Designing a minibinder against a DUF1841 family protein

The target is a DUF1841 family protein from Caldithrix abyssi.

Target sequence: MEYNPLVAPHPEEWLELDEMERNTLVREYHERAGVKLPDQTMHATFHVIVENQLAEGLPDVVEALERLQNEGLDRHEAIHAIGSVLLEHIWKTVHAPDEFTETESYLKALRKLTKKSWLKKMKK

Starting binder: MPEKFRRFLRRFSRNSLFLRAFFRVARRVSGGDPEEFLERFFRRFFGDEDEPRDLAEVIAEVFGLDQ

This is the structural model for those sequences.
């Protein structure tokens, strides 16, 4: 199969792939698109995690994707927005290890995620 | 540095299916030694325990939004 972040992969086909194959497919897409990243494997890892969650039908992830697209993000941008919440969750676990670094805090953050909050996070 | 990293590993191992998927991908990339890969990953993108990297900078580096 070929990965295109703008088109959801079939869940069963995606989940049958090995995790390294999933990572390779994502990296191959970004190479074809001419995207230059400091760490292609790390970027692809976040894509794989978000795509796995979507394929497994995790309700809060599915709803966040739908909301972001309804607000005007394409699917690829929405995957990045969701991935940034996951990254922030990991970052907080490492650097602010209070009692709220559990899965529920990630899902709670996803429920609050909007296009507006995502674009504000990216502002320099 | 060892305390924050050990706490991360404990929380990582107890966390949800999405962190488990992250662990699996990290293990495949590292050839079956996820602790070493996660330590390099941790240091590269989150910084030292006393001087964490700026979150907005890490997000931009991972997702390439400043390119």
């Amino acid at each position: 199969m070929e990965y295109n972040p703008l088109v959801a992969p079939h869940p069963e086909e995606w989940l049958e792939l090995d995790e390294m194959e999933r990572n390779t497919l994502v990296r191959e897409y970004h190479e074809r698109a001419g995207v230059k990243l400091p760490d292609q494997t790390m970027h692809a890892t976040f894509h794989v995690i978000v795509e796995n969650q979507l394929a497994e039908g995790l309700p809060d992830v599915v709803e966040a994707l739908e909301r972001l697209q309804n607000e005007g993000l394409d699917r690829h941008e929405a995957i990045h927005a969701i991935g940034s919440v996951l990254l922030e969750h990991i970052w907080k676990t490492v650097h602010a290890p209070d009692e709220f670094t559990e899965t529920e805090s990630y899902l709670k953050a996803l429920r609050k995620l909007t296009k507006k909050s995502w674009l504000k996070k990216m502002k320099k | 540095m060892p305390e924050k990293f050990r706490r991360f590993l404990r929380r990582f191992s107890r966390n949800s299916l999405f962190l488990r998927a992250f662990f699996r991908v990290a293990r495949r990339v590292s050839g079956g030694d996820p602790e070493e890969f996660l330590e390099r990953f941790f240091r590269r993108f989150f910084g030292d325990e006393d001087e964490p990297r700026d979150l907005a900078e890490v997000i931009a580096e991972v997702f390439g939004l400043d390119q």

All structures here are computer models, and every effect on binding is predicted from them rather than measured.

Round 1 makes the binder mutations Val29→His + Phe46→Met + Phe63→His. Val29 touches target Thr41, binder Phe46 covers target Ile90, Trp91, Val94 and His95, and Phe63 lies against target Phe46, His80, Gly83 and Ser84. Predicted affinity falls sharply, so the starting design remains the parent. The mutant cannot be placed reliably on the target, which leaves the loss of nonpolar packing as only a plausible explanation.

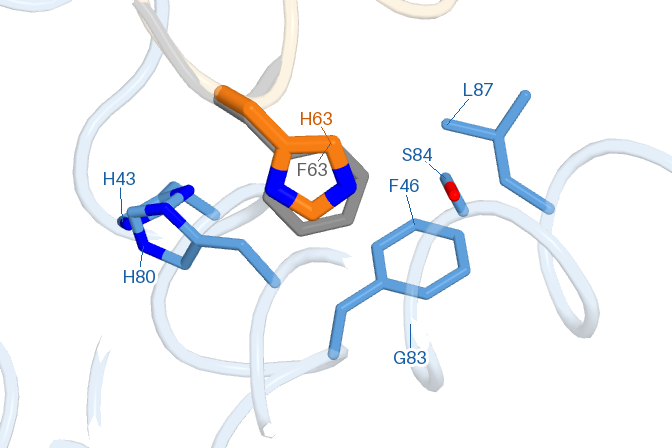
Phe63→His near target Phe46, His80 and Ser84, with the old side chain gray, the new one orange and target residues blue. Each close-up shows one of several predicted models, with close polar atoms joined by dashes; a bond that most other predictions lack is treated as absent in the text.

Round 2 tries Val29→Phe + Ile59→Leu + Glu61→Tyr. Val29 meets target Thr41, Ile59 reaches target Ser84, Trp118, Lys121 and Met122, and Glu61 rests on target Pro38. Predicted affinity is essentially unchanged, and the parent stays. On the target, Phe29 adds Met20, Tyr61 hydrogen-bonds to Asp39, and Leu59 trades Trp118 and Met122 for Leu87. Gains and losses may cancel.

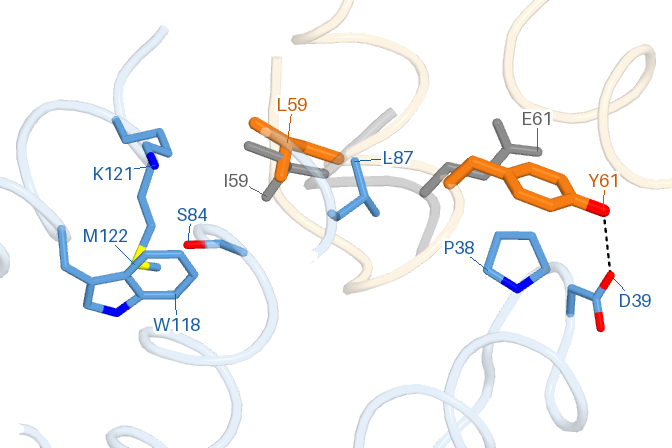
Ile59→Leu + Glu61→Tyr with target Pro38, Asp39, Ser84, Leu87 and Lys121.

Round 3 introduces Phe18→Val + Val25→Ile + Asp33→Arg. Phe18, in a loop, touches target Gln53, Thr103 and Tyr106. Val25, on helix 2, touches target Glu19, Thr45 and Val48, and Asp33 has no lasting partner. The set is computed to be strongly favorable and becomes the parent. Val18 settles among target Leu86, His89, Ile90 and Tyr106, Ile25 adds target Ile49, and Arg33 stays free. Valine may fit a recess too small for a ring while isoleucine extends the nonpolar contact, but neither is tested alone.

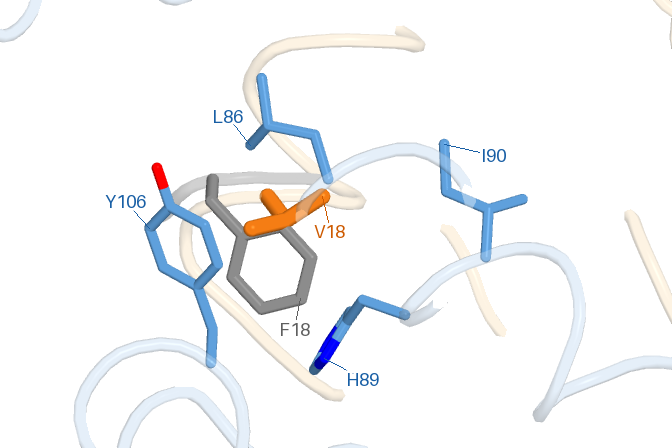
Phe18→Val with target Leu86, His89, Ile90 and Tyr106, the old binder overlaid on the new pose.

Round 4 tests Phe22→Leu + Phe45→Leu + Ala56→Leu. In this parent, Phe22 contacts target Thr45, Phe46, Ile49 and Ile90, Phe45 covers target Ile90, Trp91, Val94 and His95, and Ala56 grazes target Lys121 and Met122. Predicted affinity falls steeply, and the mutations are dropped. Leu22 only skims its site, Leu45 moves to target Met42 and Leu87, and Leu56 meets Lys121. Leucine probably cannot fill the space the rings occupied.

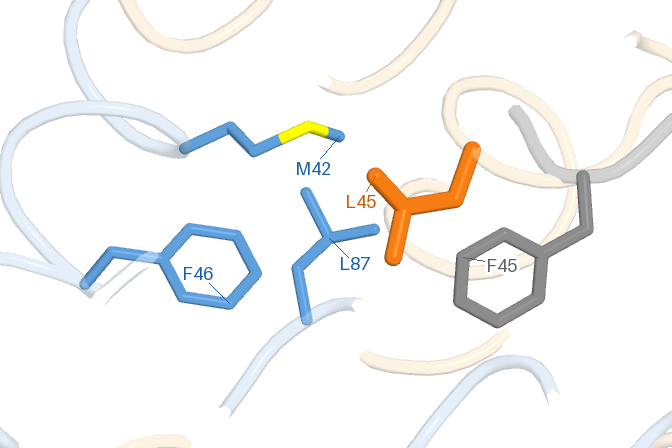
Phe45→Leu with target Met42, Phe46 and Leu87, the old binder overlaid on the new pose.

Round 5 combines Ala21→Thr + Phe37→Gln + Val62→Leu. Their target partners are Ile49 for Ala21, Thr41 and Met42 for Phe37, and Phe46 and Leu87 for Val62. The combination is computed to be highly unfavorable and is discarded. The binder shifts, with Thr21 hydrogen-bonding to target Glu19 and Asn52, Leu62 adding Met42, and Gln37 disengaging. The new bonds apparently do not repay the lost packing and displacement.

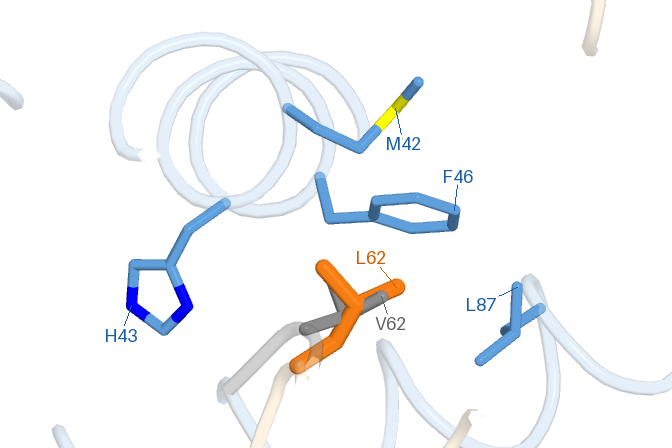
Val62→Leu beside target Met42, His43, Phe46 and Leu87.

Round 6 makes Asn15→Gln + Leu17→Tyr + Arg40→Gln. Asn15 brushes target Glu102 and Thr103, Leu17 lies on target Thr103 and Tyr106 with a backbone hydrogen bond to the former, and Arg40 forms a salt bridge with target Asp39. Predicted affinity falls far below the parent's. Gln15 remains peripheral, Tyr17 hardly reaches Thr103, and neutral Gln40 loses the bridge. A loosened loop and the missing charge pair may both contribute.

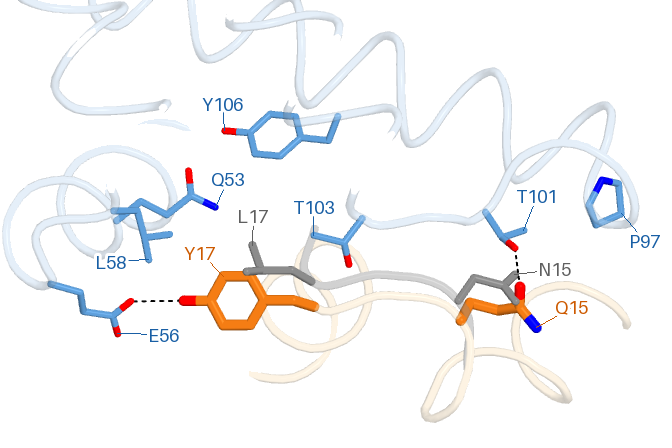
Leu17→Tyr + Asn15→Gln near target Gln53, Thr101, Thr103 and Tyr106.

Round 7 brings Ser16→Pro + Val18→Ser + Phe41→Lys to the same parent. Ser16 hydrogen-bonds to target His89, Val18 occupies its recess, and Phe41 on helix 3 contacts target Met42, Phe46 and Ile90. This is computed to be very unfavorable. In a shifted pose, Pro16 loses the bond, Ser18 turns to target Glu56, and Lys41 pairs with target Asp39. Polar side chains seem poor substitutes at these largely nonpolar sites.

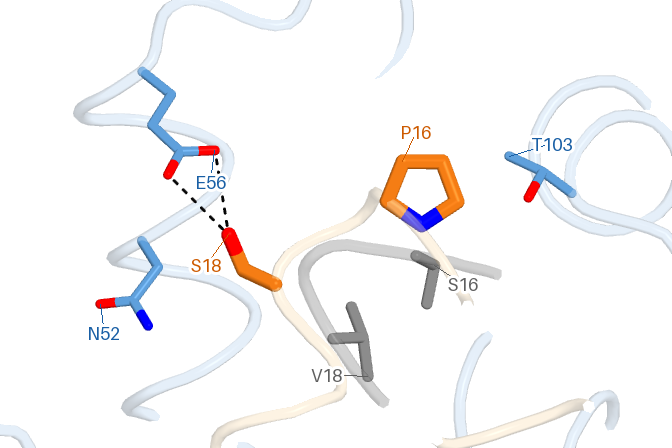
Val18→Ser + Ser16→Pro with target Asn52, Glu56 and Thr103, the old binder overlaid on the new pose.

Round 8 tries Lys4→Arg + Asn15→Asp + Val62→Phe. Lys4 has no stable contact, Asn15 brushes target Glu102 and Thr103, and Val62 on helix 4 touches target Phe46 and Leu87. Predicted affinity rises, making this the new parent. Arg4 reaches target Val94 and His95, and Asp15 hydrogen-bonds to target His89. Phe62 keeps valine's partners and adds target Met42 and His43, with a backbone hydrogen bond to His43. The ring plausibly fills this site better, though any of the three mutations could contribute.

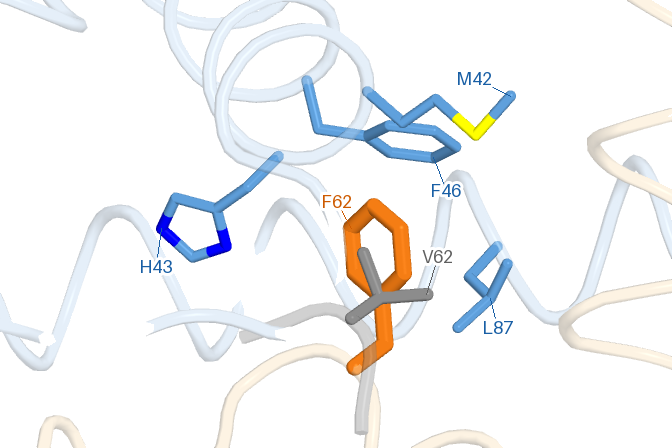
Val62→Phe among target Met42, His43, Phe46 and Leu87.

Round 9 tests Arg40→Met + Phe41→Met + Leu55→Glu. Arg40 now rests on target Met42, Phe41 on target Met42, Phe46 and Leu87, and Leu55 on target Glu88 and Trp91. Predicted affinity falls sharply, so the parent stands. Met40 makes only glancing contact, Met41 retains just Met42, and Glu55 sits close to Glu88. Thinner packing and repulsion between the glutamates are likely causes.

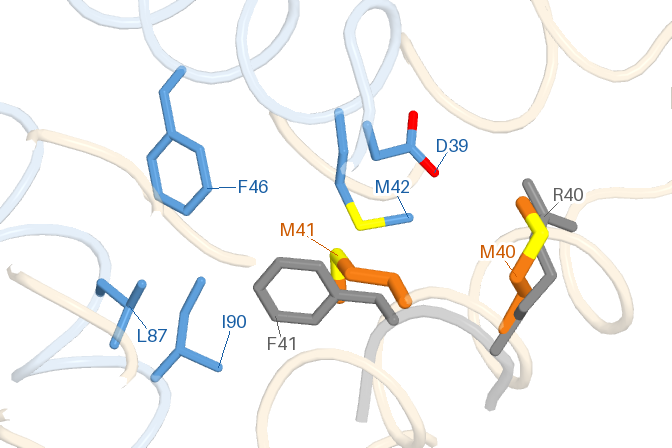
Phe41→Met + Arg40→Met with target Asp39, Met42, Phe46 and Leu87.

Round 10 introduces Arg14→Tyr + Phe22→Trp + Ala60→Phe. Arg14 and Ala60 lightly touch target Thr103 and Met122, respectively, while Phe22 sits against target Thr45, Phe46, Ile49 and Ile90. Computed to be strongly unfavorable, the set is left behind. Tyr14 has no partner, Phe60 meets Met122, and Trp22 exchanges Thr45 for target Met42. Helix 1 loses contacts, perhaps because the added bulk alters how the binder sits.

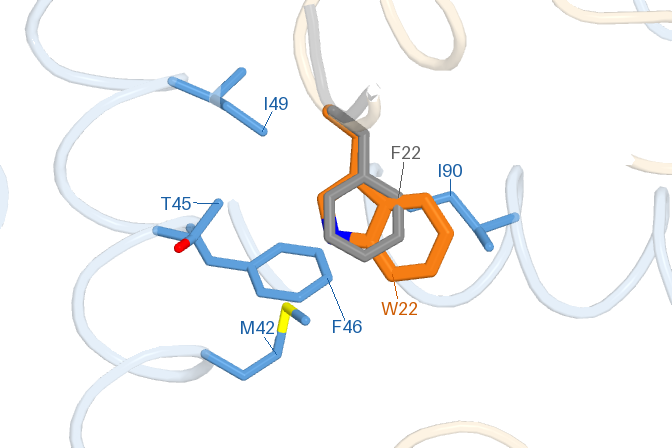
Phe22→Trp amid target Met42, Thr45, Phe46, Ile49 and Ile90.

Round 11 makes Leu17→Met + Leu19→Asp + Phe62→His. Leu17 contacts target Gln53, Tyr106 and Leu107, Leu19 touches target Thr93, and Phe62 fills its site by target Phe46 and Leu87. Predicted affinity falls a long way, and the parent is kept. Met17 retains Tyr106 and Asp19 hydrogen-bonds to Thr93, but the His62 side chain leaves for target Pro38. Vacating that site and placing a charge at position 19 could each be costly.

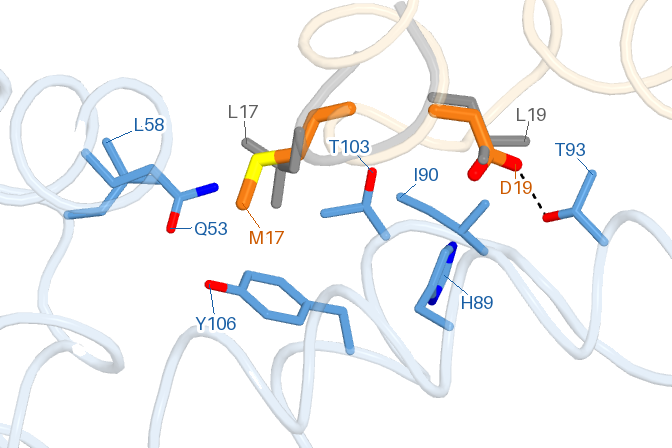
Leu17→Met + Leu19→Asp near target Gln53, Leu58, Thr93, Thr103 and Tyr106.

Round 12 combines Arg7→Gly + Phe46→Gln + Phe62→Leu. Arg7 hydrogen-bonds to the backbone of target Val94, binder Phe46 spans target Leu87, Ile90, Trp91, Val94 and His95, and Phe62 meets target Met42, His43, Phe46 and Leu87. The result is computed to be unfavorable and is not kept. Gly7 and Gln46 disengage, and Leu62 gives up His43 and Leu87, suggesting that too little surface is buried.

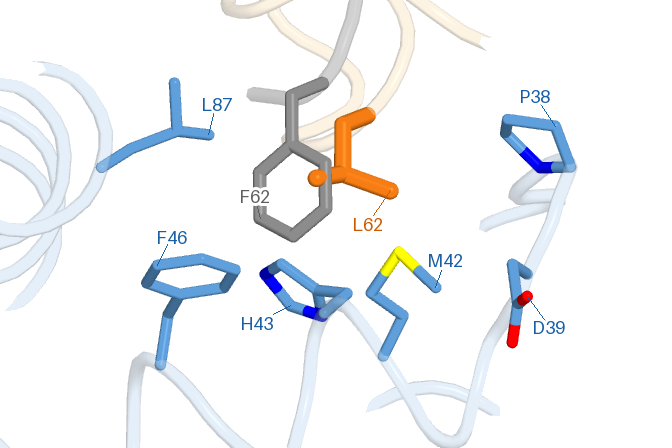
Phe62→Leu with target Met42, His43, Phe46 and Leu87.

Round 13 tries Asp15→Glu + Phe42→Leu + Leu65→Phe. Asp15 bonds to target His89, Phe42 touches target Val94, and Leu65 is free. Predicted affinity falls steeply, leaving the parent in place. Leu42 keeps Val94 and Phe65 finds target Lys36, but Glu15 loses the hydrogen bond and binder Arg4 loses its contacts. Glutamate preserves the charge, yet may be too long for the geometry at His89.

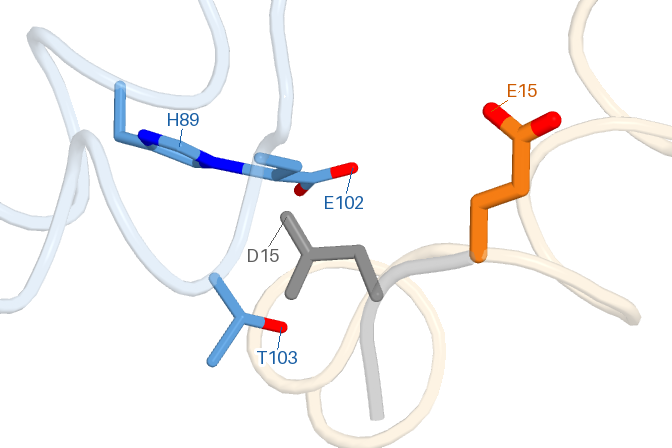
Asp15→Glu beside target His89, Glu102 and Thr103.

Round 14 tests Phe22→Thr + Pro52→Ser + Asp66→Gln. Phe22 fills its site by target Ile49 and Ile90, Pro52 rests on target His95, and Asp66 hydrogen-bonds to target His76 and His80. These mutations are computed to be very unfavorable and are dropped. Thr22 scarcely reaches the isoleucines, while Ser52 and Gln66 hold no steady contact. Threonine is probably too small, although the three losses cannot be separated.

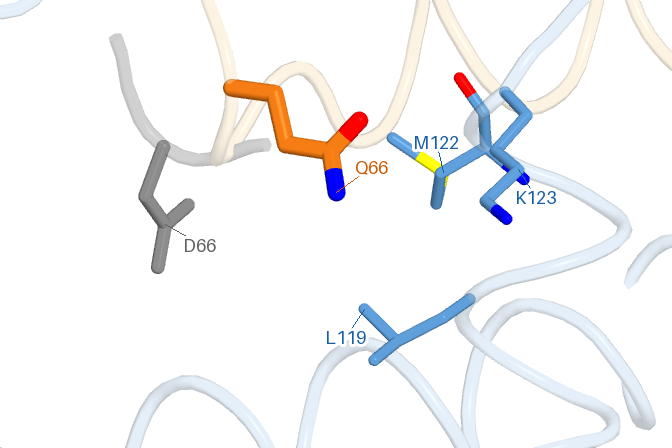
Asp66→Gln with target Leu119, Met122 and Lys123, the old binder overlaid on the new pose.

Round 15 introduces Phe37→Met + Phe46→Trp + Phe62→Trp. Phe37 touches target Met42, binder Phe46 lies along the target helix from Leu87 to His95, and Phe62 sits between Met42 and Leu87. Predicted affinity falls heavily, and the parent stays. Met37 keeps its partner and Trp62 adds target Pro38 and Asp39. Trp46 bonds to His95 but abandons target Leu87, Ile90 and Trp91, so the larger ring may not fit there.

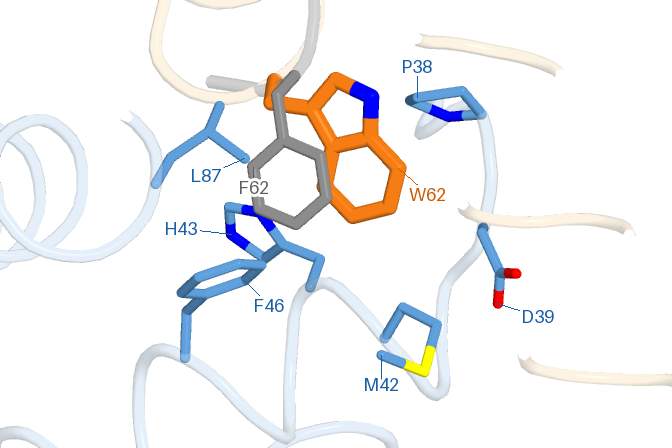
Phe62→Trp among target Pro38, Asp39, Met42, His43, Phe46 and Leu87.

Round 16 makes Arg40→Tyr + Ala56→Tyr + Asp66→Glu. Their target partners are Met42 for Arg40, Lys124 for Ala56, and His76 and His80 for Asp66. Predicted affinity holds about level, and the parent is retained. Tyr40 keeps Met42, Tyr56 meets target Lys121, and Glu66 lets go of both histidines. The Asp66 bonds may be dispensable, or the tyrosines may compensate.

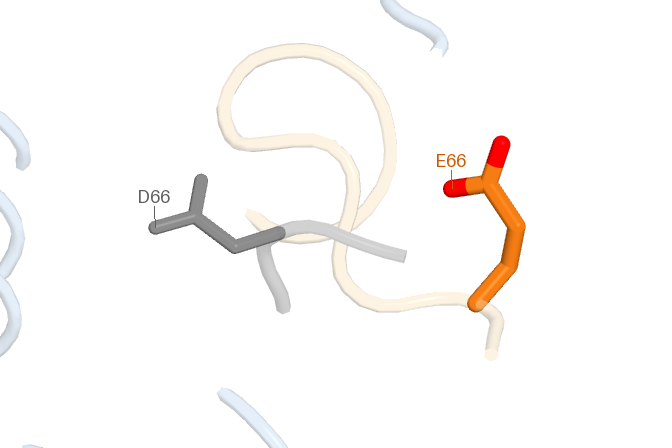
Asp66→Glu, the old binder overlaid on the new pose, with no target residue near enough to draw.

Round 17 combines Arg7→His + Arg28→Asp + Phe62→Tyr. Arg7 bonds to the backbone of target Val94, Arg28 pairs with target Asp18, and Phe62 contacts target Met42, His43, Phe46 and Leu87. The set is computed to be unfavorable and is discarded. His7 touches Val94 without the bond, and Asp28 loses the bridge and lies against target Glu19. Tyr62 turns to hydrogen-bond with the backbone of target Asp39, perhaps because its hydroxyl suits the nonpolar site poorly.

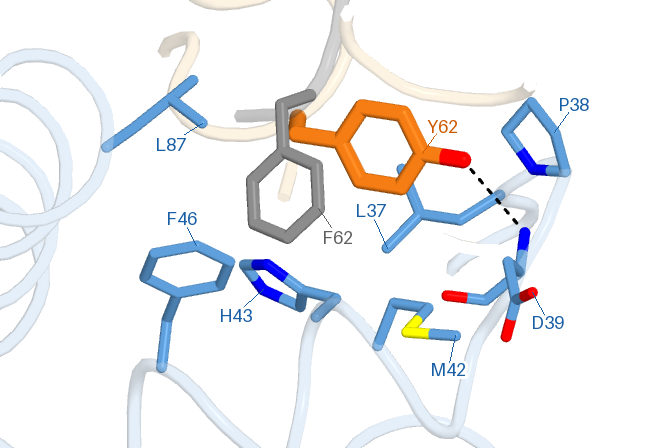
Phe62→Tyr with target Leu37, Pro38, Asp39, Met42, His43, Phe46 and Leu87.

Round 18 tries Arg11→Glu + Arg44→Lys + Phe46→Ala. Arg11 bonds to the target backbone at Thr93 and Pro97 and pairs with target Asp98. Arg44 grazes target Pro38, and binder Phe46 covers the patch around target Trp91. Predicted affinity falls sharply. Lys44 gains a salt bridge to target Asp39, but Glu11 merely touches Thr93, and Ala46 has only a backbone hydrogen bond to target His95. The reversed charge and missing ring probably outweigh the gain.

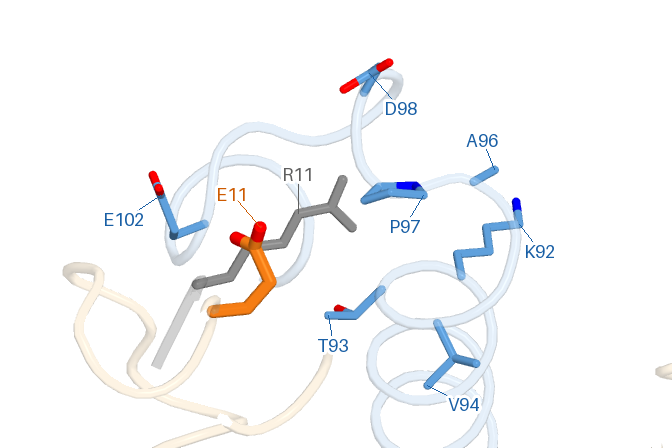
Arg11→Glu near target Thr93, Pro97, Asp98 and Glu102.

The best design is the parent from round 8, with predicted affinity far above the start. It carries Lys4→Arg + Asn15→Asp + Phe18→Val + Val25→Ile + Asp33→Arg + Val62→Phe.

Final binder: MPERFRRFLRRFSRDSLVLRAFFRIARRVSGGRPEEFLERFFRRFFGDEDEPRDLAEVIAEFFGLDQ

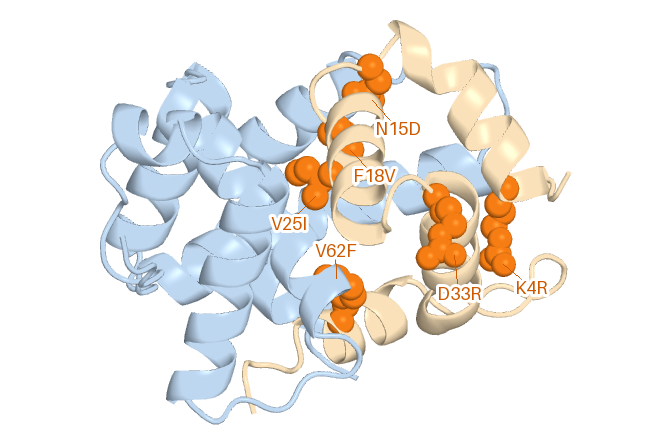
The final complex, with the target pale blue, the binder pale orange and side chains that differ from the start as orange spheres.

The predictions favor a broad nonpolar interface built on phenylalanines, although each preference is inferred from grouped mutations. Binder Phe22 covers target Thr45, Phe46, Ile49 and Ile90. Binder Phe41 and Phe62 share target Met42, Phe46 and Leu87, with binder Phe45 and Phe63 alongside, and binder Phe46 covers target Ile90, Trp91 and Val94. Branched nonpolar residues complete this surface, with valine at binder position 18 and isoleucine at 25.

At the rim, the predictions favor arginines at binder positions 4, 7 and 11 facing target Thr93 through Asp98, arginine at 28 facing target Asp18, and aspartate at 15 facing target His89. They disfavor sets that shrink the core rings, make them polar or enlarge them to tryptophan, and sets that put acidic residues beside target Glu19, Glu88 or Asp98. Extra polar bonds are not expected to make up for lost core packing.